Q: What surface does this antibody Fv cover on its target, an ESAT-6-like protein from Paenibacillus?

Target: MDMSTVSEIKNKASRVSEVKSDINSEASSCYGQVNDSSSWWQGDAAKAFRTGYKELHTDIKSLISKMTSLSSNLSSLSSKVQRADDEKRLAAEAAARAEAQKKASKIMQY

Starting Fv: VH: EVQLVQSGAEVKKPGSSVKVSCKASGGSFSGYAFSWVRQAPGQGLEWMGVILPPFEDANYAQKFQGRVTITADESTSTAYMELSSLRSEDTAVYYCARADGIVLPYTFLYWGQGTLVTVSS VL: NFMLTQPHSVSESPGKTVTISCTRSSGNIASNGVQWYQQRPGSAPTTVIYEGSKRPSGVPDRFSGSIDSSSNSASLTISGLKTEDEADYYCQSSDDSLDTAVFGGGTKLTVL

Structure prediction before any mutation:
């Protein structure tokens, strides 16, 4: 994997977190409106609507929890990929130093 | 600016009940989760329970199940916590806390000033 | 259920950086985000980090939060320490069903 892959994973983690925050904000706004409707909307249909929204709320909570885990797991993945890329770079640098040292030793024999 | 203002300190006898209020101002009440958190002298924070005001649906920590009741009055933007069968161990500062939303109900962004409840014989 | 474990105390000099850890005993700390609260003596808590790494308005950017899934832990990092940062710090998370909240035991930060 390369550096553009690490950056892309980080971007996806950030996007998931942004969407999660948007859902939370919209749910709070919708809830305010649903609650406000009790002052002007009553009867069996209104009660059924409010009950159905409570059930939907439970599903949204589960979705948000899963999105939190996904965002965190993507961030962890990008860190692991970054460490693997750093290890490859350091190994290449060590090999280059060893080759330069070998060449320098040859020059001194002459 | 969102503010949570709690009722004043109380002194109670063992076996009695206390009801603490938390009035929200400067923001919406009904779109947000409210929790109660207590802190005994010299101790840490302990979550007691939450209410989602539109549902009047409360969840309680197992430790307090059967002794705590959390309610909301939307017309006054006020949450309440009632703790019954008080013991000396219940001496604590009681805080209300509001989340920044309703589906993430434990991201407490706003805290009340606290209410000291003292339980003594 | 699970526990959140914090060191009892940490100390560091003004201007330096301190990290406070918060380790979850079971489940995955990444699943539900982590909040951090500051409490000065005699005062109510205030929120310095929510959802793992977000700062509420008014909280300086020298406060940062992170999650490390490999150690099942969260960290609060405070750089450029000031004497006013001397306080108790609590981490907090929730169960996977979002039915309950759990606080860590708290960490006393001393700024020497």
């Amino acid at each position: 994997m390369d550096m553009s892959t690490v950056s892309e994973i980080k971007n996806k983690a950030s996007r998931v977190s942004e969407v999660k925050s948007d859902i939370n904000s919209e749910a709070s706004s919708c809830y305010g409106q649903v609650n406000d409707s009790s002052s002007w909307w009553q009867g069996d249909a209104a009660k059924a609507f409010r009950t159905g929204y409570k059930e939907l709320h439970t599903d949204i909570k589960s979705l948000i929890s899963k999105m939190t885990s996904l965002s965190s797991n993507l961030s962890s993945l990008s860190s692991k990929v970054q460490r693997a890329d750093d290890e490859k770079r350091l190994a290449a640098e060590a090999a280059a130093r060893a080759e330069a040292q070998k060449k320098a030793s040859k020059i001194m024999q002459y | 600016e969102v503010q949570l203002v709690q009722s004043g300190a109380e002194v109670k006898k063992p076996g009695s009940s206390v009801k603490v209020s938390c009035k929200a101002s400067g923001g919406s009440f009904s779109g947000y989760a409210f929790s109660w958190v207590r802190q005994a002298p010299g101790q840490g924070l302990e979550w007691m329970g939450v209410i989602l005001p539109p549902f009047e649906d409360a969840n309680y920590a197992q430790k307090f199940q059967g002794r705590v009741t959390i309610t909301a009055d939307e017309s006054t933007s006020t949450a309440y916590m009632e703790l019954s069968s008080l013991r000396s161990e219940d001496t604590a500062v009681y805080y209300c806390a509001r989340a920044d939303g309703i589906v993430l109900p434990y991201t407490f962004l706003y805290w009340g000033q606290g209410t000291l409840v003292t339980v003594s014989s | 259920n699970f526990m959140l474990t914090q060191p009892h105390s940490v100390s560091e000099s003004p201007g330096k950086t301190v990290t406070i850890s918060c380790t979850r005993s079971s489940g995955n700390i990444a699943s539900n985000g982590v909040q951090w609260y500051q409490q000065r003596p005699g005062s109510a808590p205030t929120t310095v980090i929510y959802e793992g790494s977000k700062r509420p308005s008014g909280v300086p950017d020298r406060f940062s939060g992170s999650i490390d899934s490999s150690s099942n832990s969260a960290s609060l990092t405070i750089s450029g320490l000031k004497t006013e940062d001397e306080a108790d710090y609590y981490c907090q998370s929730s169960d996977d069903s979002l039915d309950t909240a759990v606080f860590g035991g708290g960490t006393k930060l001393t700024v020497l």

A: It covers a helical face where polar N24 and S28 lie near Y31, H57, I60 and I64, flanked by K20 and K61. All structures and binding changes here are computed, not measured. H: and L: mark the binder's heavy and light chains, target residues have no prefix, and numbering is sequential along each chain.

Q: Are D to W at position H:57, I to L at H:102 and L to E at L:98 predicted to strengthen or weaken binding?

A: To weaken it greatly. Originally, H:D57 forms a salt bridge with K54, H:I102 rests against A27 and Y31, and L:L98 against K61. The mutant cannot be placed reliably, so the cause is unclear. The starting design remains the parent sequence.

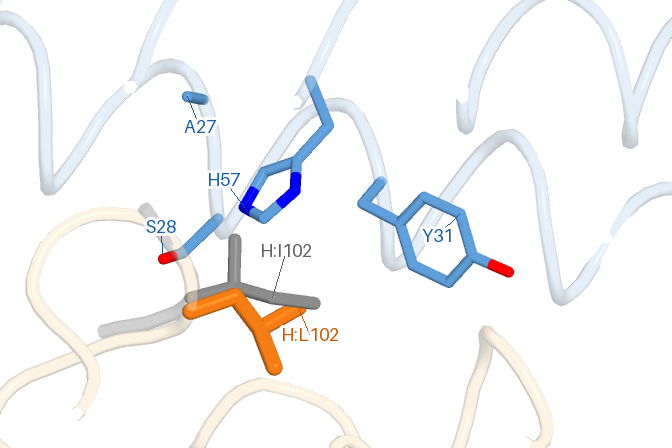
I to L at position H:102 is shown near A27, S28, Y31 and H57, with the old side chain gray, the new orange and target residues blue. Dashes in these pictures mark polar contacts in a single prediction; only those that persist from model to model count as bonds in the text.

Q: Is the mutant with G to S at position H:31 worse at binding than the parent sequence?

A: No, it's predicted to be better, and becomes the parent sequence. Glycine hydrogen-bonds to S28 through its backbone, whereas serine offers a hydroxyl to the backbone of S28, which may anchor the loop better. L:N28 also gains contact with S72.

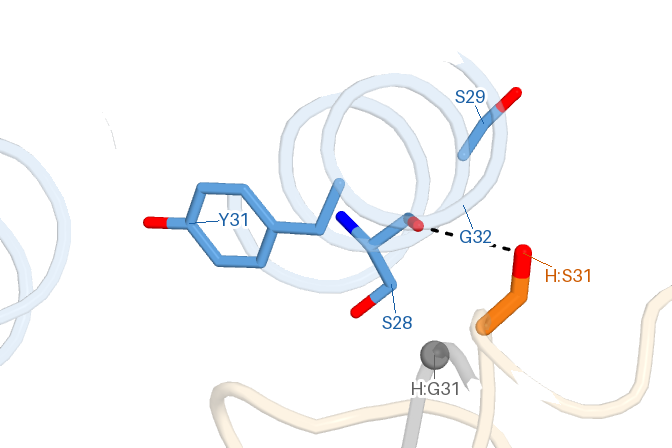
G to S at position H:31 is shown beside S28, S29, Y31 and G32.

Q: If the binder carried I to N at position H:102, E to D at L:51 and D to S at L:96, would binding get stronger?

A: Yes, predicted binding strengthens, and all three are kept. H:N102 still lies against Y31, but its amide adds hydrogen bonds to S28 and H57 that isoleucine cannot make. L:D51 forms a salt bridge with K20, where the parent's glutamate only grazes S21. L:S96 gives up faint contact with S65 and T68. Better polar pairing plausibly helps, but the pose also shifts, and no substitution can take sole credit.

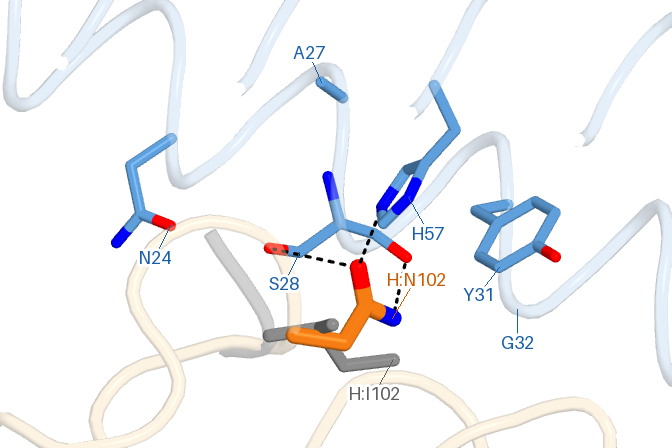
I to N at position H:102 is shown among S28, Y31 and H57.

Q: Is binding lower or higher after P to H at position H:54, G to T at L:33 and D to T at L:51?

A: Much lower in the prediction, so they are dropped. Threonine lacks the charge that pairs with K20, and the other two add bulk where the parent brushes Y31, N35 and T68. Either could hurt, but there is no dependable pose to check.

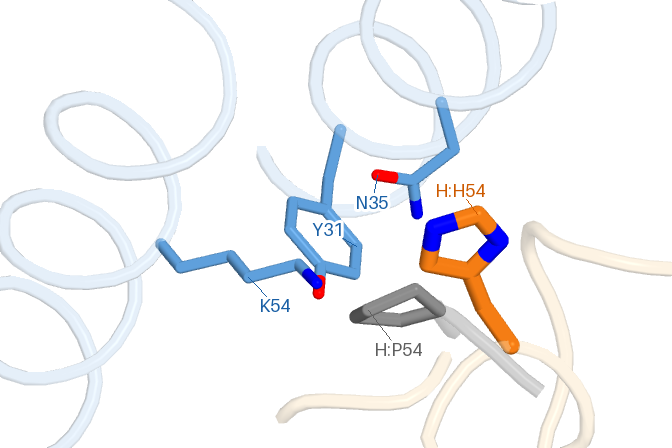
P to H at position H:54 is shown near Y31, N35 and K54.

Q: Do L to I at position H:104, Y to F at H:106 and T to Q at H:107 strengthen or weaken binding?

A: They are predicted to strengthen it, and join the parent sequence. Like leucine, H:I104 sits against N24 and I64 with a backbone hydrogen bond to N24. The other two positions make no stable target contact before or after. Elsewhere, L:S97, L:L98 and L:D99 pick up bonds to K61, so the benefit may come indirectly, through loop shape.

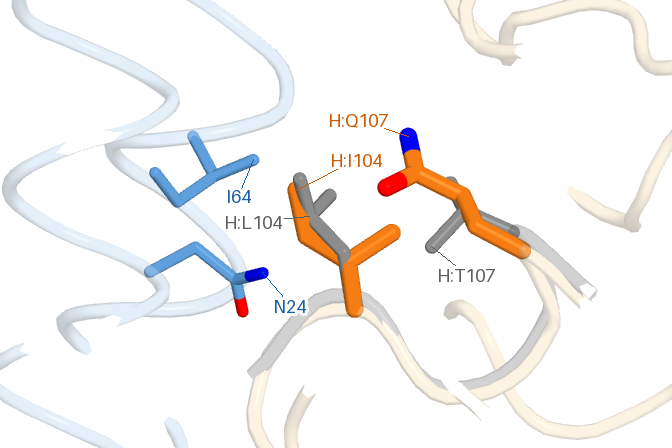
L to I at position H:104 and T to Q at H:107 are shown with N24 and I64.

Q: Does D to E at position L:99 bind worse than the parent sequence?

A: No, the predictions are comparable, and aspartate stays. The longer glutamate loses the salt bridge with K61, suggesting that this pair contributes little.

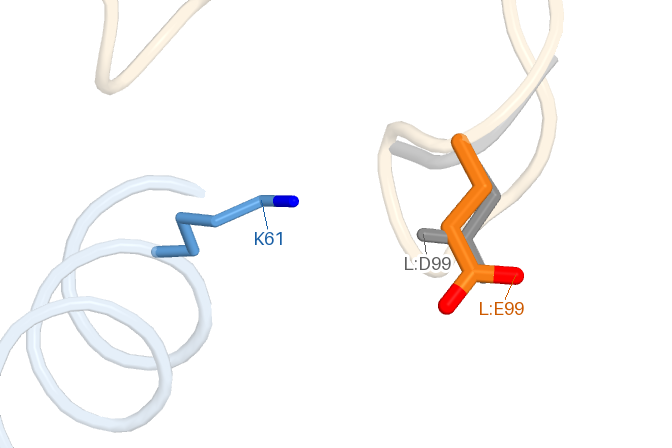
D to E at position L:99 is shown with K61.

Q: With S to K at position H:28, S to G at H:30 and S to A at H:31, would binding get stronger?

A: No, it is expected to weaken instead, and the parent sequence stands. H:K28 gains a salt bridge with D36, but H:G30 loses serine's hydrogen bond to it, while H:31 stays in light contact. H:P53 also loses its hold on Y31 and N35. These losses may outweigh the new charge pair.

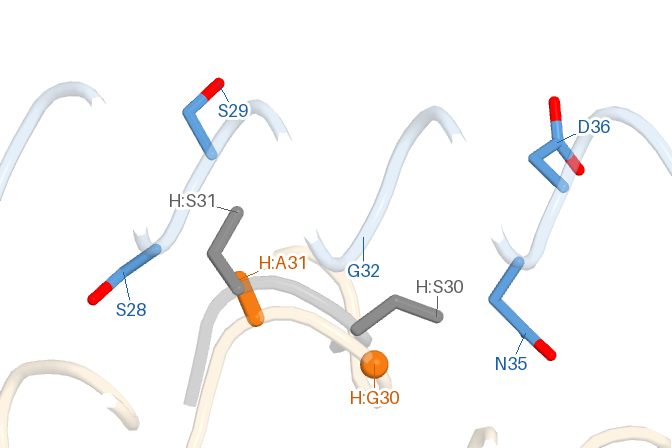
S to G at position H:30 and S to A at H:31 are shown near S28, G32 and D36.

Q: Is binding lower or higher after I to V at position H:104, S to D at L:96 and S to N at L:97?

A: Far lower, as modelled, so none is kept. All three positions retain their contacts, which leaves the drop largely unexplained, although H:P53 again lets go of Y31.

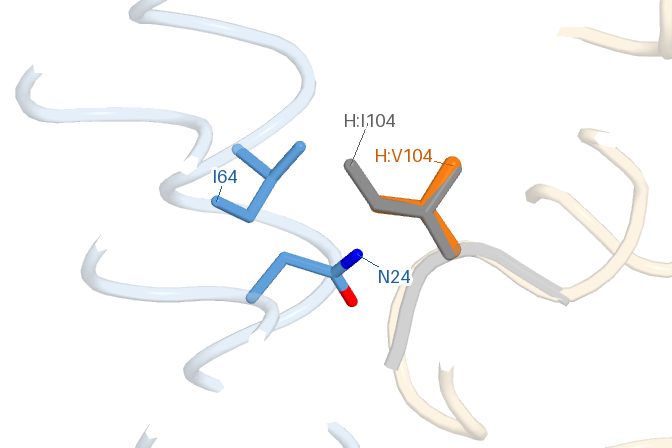
I to V at position H:104 is shown with N24 and I64.

Q: Should N to T at position H:102, I to Q at H:104 and S to T at L:31 strengthen or weaken binding?

A: They are predicted to weaken it sharply, and are discarded. H:T102 retains hydrogen bonds to S28 and H57 but no longer fits closely against S28 and Y31. H:Q104 loses packing with N24, and L:T31 loses the hydrogen bond to S69. Polarity without the matching shape seems insufficient.

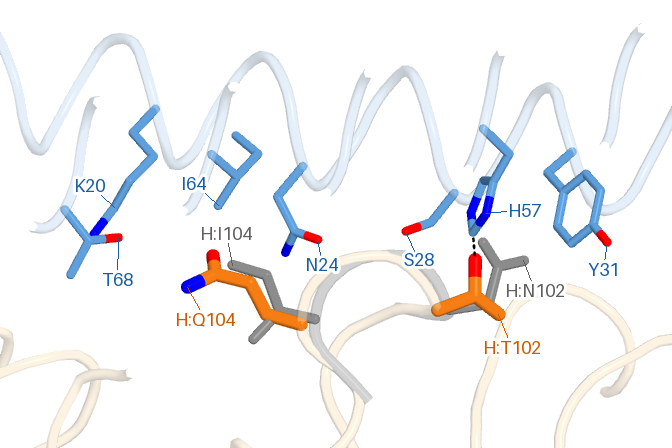
N to T at position H:102 and I to Q at H:104 are shown with N24, S28, Y31, H57 and I64.

Q: Is the mutant with S to G at position H:30, N to F at H:102 and S to G at L:31 worse than the parent sequence?

A: Yes, its computed binding is far worse, so it is set aside. Phenylalanine presses against S28, Y31 and H57 but cannot replace the amide's hydrogen bonds. The glycines also forfeit bonds to D36 and S69, so the cost may be shared.

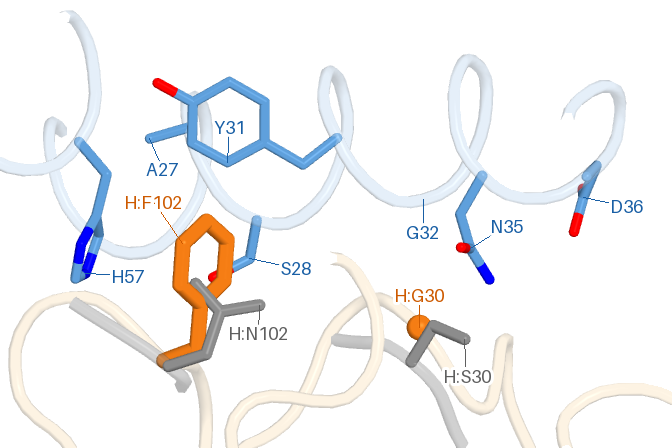
N to F at position H:102 and S to G at H:30 are shown with S28, Y31, D36 and H57.

Q: If the binder carried just S to H at position H:30, would binding get stronger?

A: No, predicted binding weakens, and serine stays. Histidine still touches G32 and bonds to D36, but H:P53 loses packing with N35, and H:N102 with Y31. The larger ring may nudge neighbouring loops.

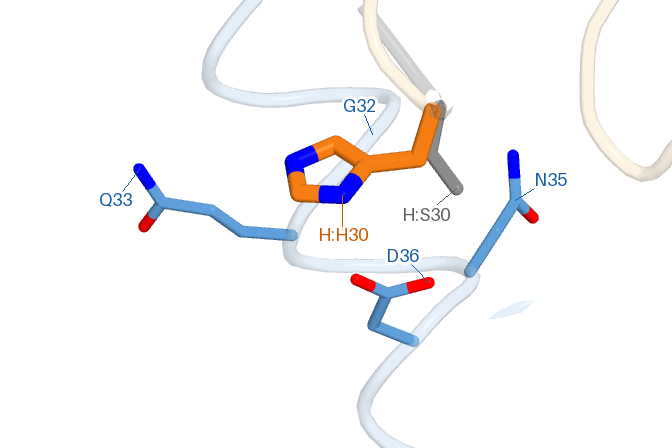
S to H at position H:30 is shown beside G32, N35 and D36.

Q: Is binding lower or higher after N to I at position H:102, I to L at H:104 and A to G at L:30?

A: Predicted to be much lower, so the parent sequence holds. H:I102 keeps packing with S28 and Y31 but loses the amide's bonds, and H:L104 loses packing with I64. L:30 remains peripheral. Both heavy-chain substitutions restore starting residues, so the decline fits the earlier gains.

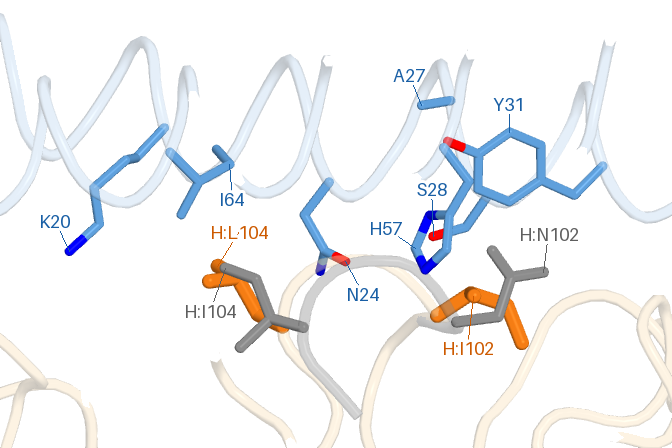
N to I at position H:102 and I to L at H:104 are shown with N24, S28, H57 and I64.

Q: Do S to G at position H:31, I to V at H:104 and D to A at L:99 strengthen or weaken binding?

A: They weaken predicted binding greatly, and are left out. They remove a hydroxyl near S28, a methyl group near N24 and I64, and the charge facing K61. Without a trustworthy pose, the new contacts are unknown.

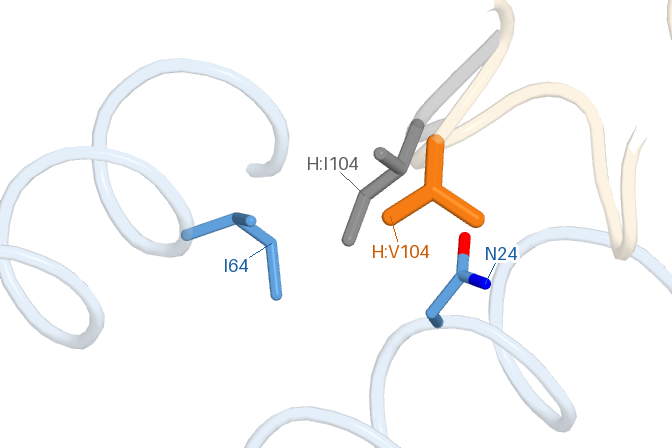
I to V at position H:104 is shown near N24 and I64, with the mutant laid onto the parent's pose.

Q: Does I to N at position H:104 alone bind worse than the parent sequence?

A: Yes, far worse by prediction, so isoleucine stays. Asparagine only skims N24 and I64, losing both the packing and the backbone hydrogen bond. A nonpolar side chain against I64 probably helps hold that backbone beside N24.

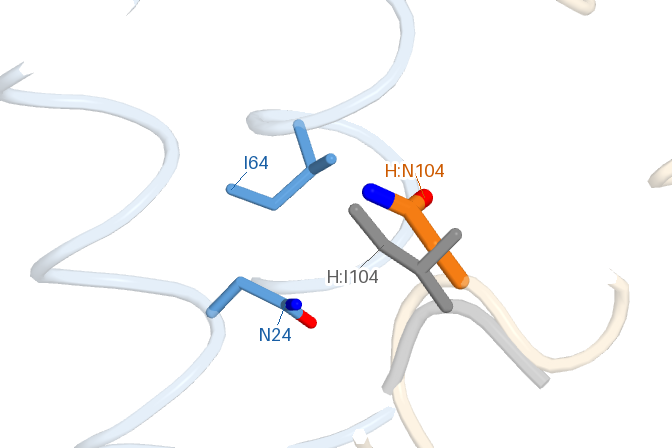
I to N at position H:104 is shown with N24 and I64.

Q: With F to H at position H:55, N to F at H:102 and A to S at L:30, would binding get stronger?

A: No, it is expected to weaken greatly, and none is adopted. H:F102 again trades side-chain hydrogen bonds for packing with H57. That seems the likeliest cause, since H:55 loses only a glancing contact with N35 and L:30 stays marginal, but it is not isolated.

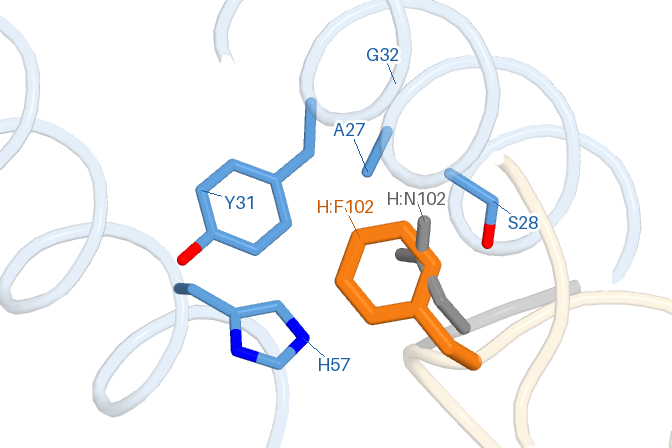
N to F at position H:102 is shown among S28, Y31 and H57.

Q: Which design comes out best overall?

A: The one carrying H:S31, H:N102, H:I104, H:F106, H:Q107, L:D51 and L:S96. It is predicted to bind far better than the start, with a confidently modelled interface.

Final Fv: VH: EVQLVQSGAEVKKPGSSVKVSCKASGGSFSSYAFSWVRQAPGQGLEWMGVILPPFEDANYAQKFQGRVTITADESTSTAYMELSSLRSEDTAVYYCARADGNVIPFQFLYWGQGTLVTVSS VL: NFMLTQPHSVSESPGKTVTISCTRSSGNIASNGVQWYQQRPGSAPTTVIYDGSKRPSGVPDRFSGSIDSSSNSASLTISGLKTEDEADYYCQSSDSSLDTAVFGGGTKLTVL

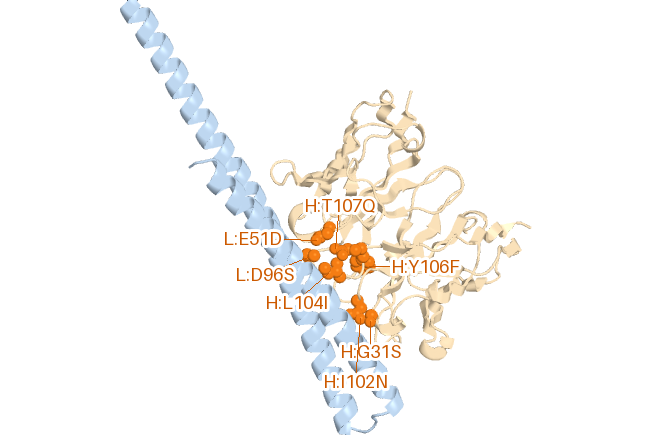
The final complex shows the target in pale blue and the binder in pale orange, with side chains that differ from the start as orange spheres.

Q: What does this target want from a binder?

A: The predictions favor a third heavy-chain loop that combines hydrogen bonding with nonpolar packing: asparagine at H:102 for S28, Y31 and H57, valine at H:103 against A27, I60 and K61, and isoleucine at H:104 against N24 and I64. Of these, only H:104 is changed alone, and H:103 is never varied.

Around that core, they favor small hydroxyl side chains at H:30 and L:31, facing D36 and S69, and an acid at L:51 facing K20, though the light-chain evidence comes from combined substitutions. The salt bridge from L:99 to K61 appears dispensable.

They argue against polar or smaller residues at H:104, replacing the amide at H:102, and histidine or glycine at H:30. Disturbing H:P53 also looks costly, since its contacts with Y31 or N35 repeatedly disappear in mutants predicted to bind more weakly.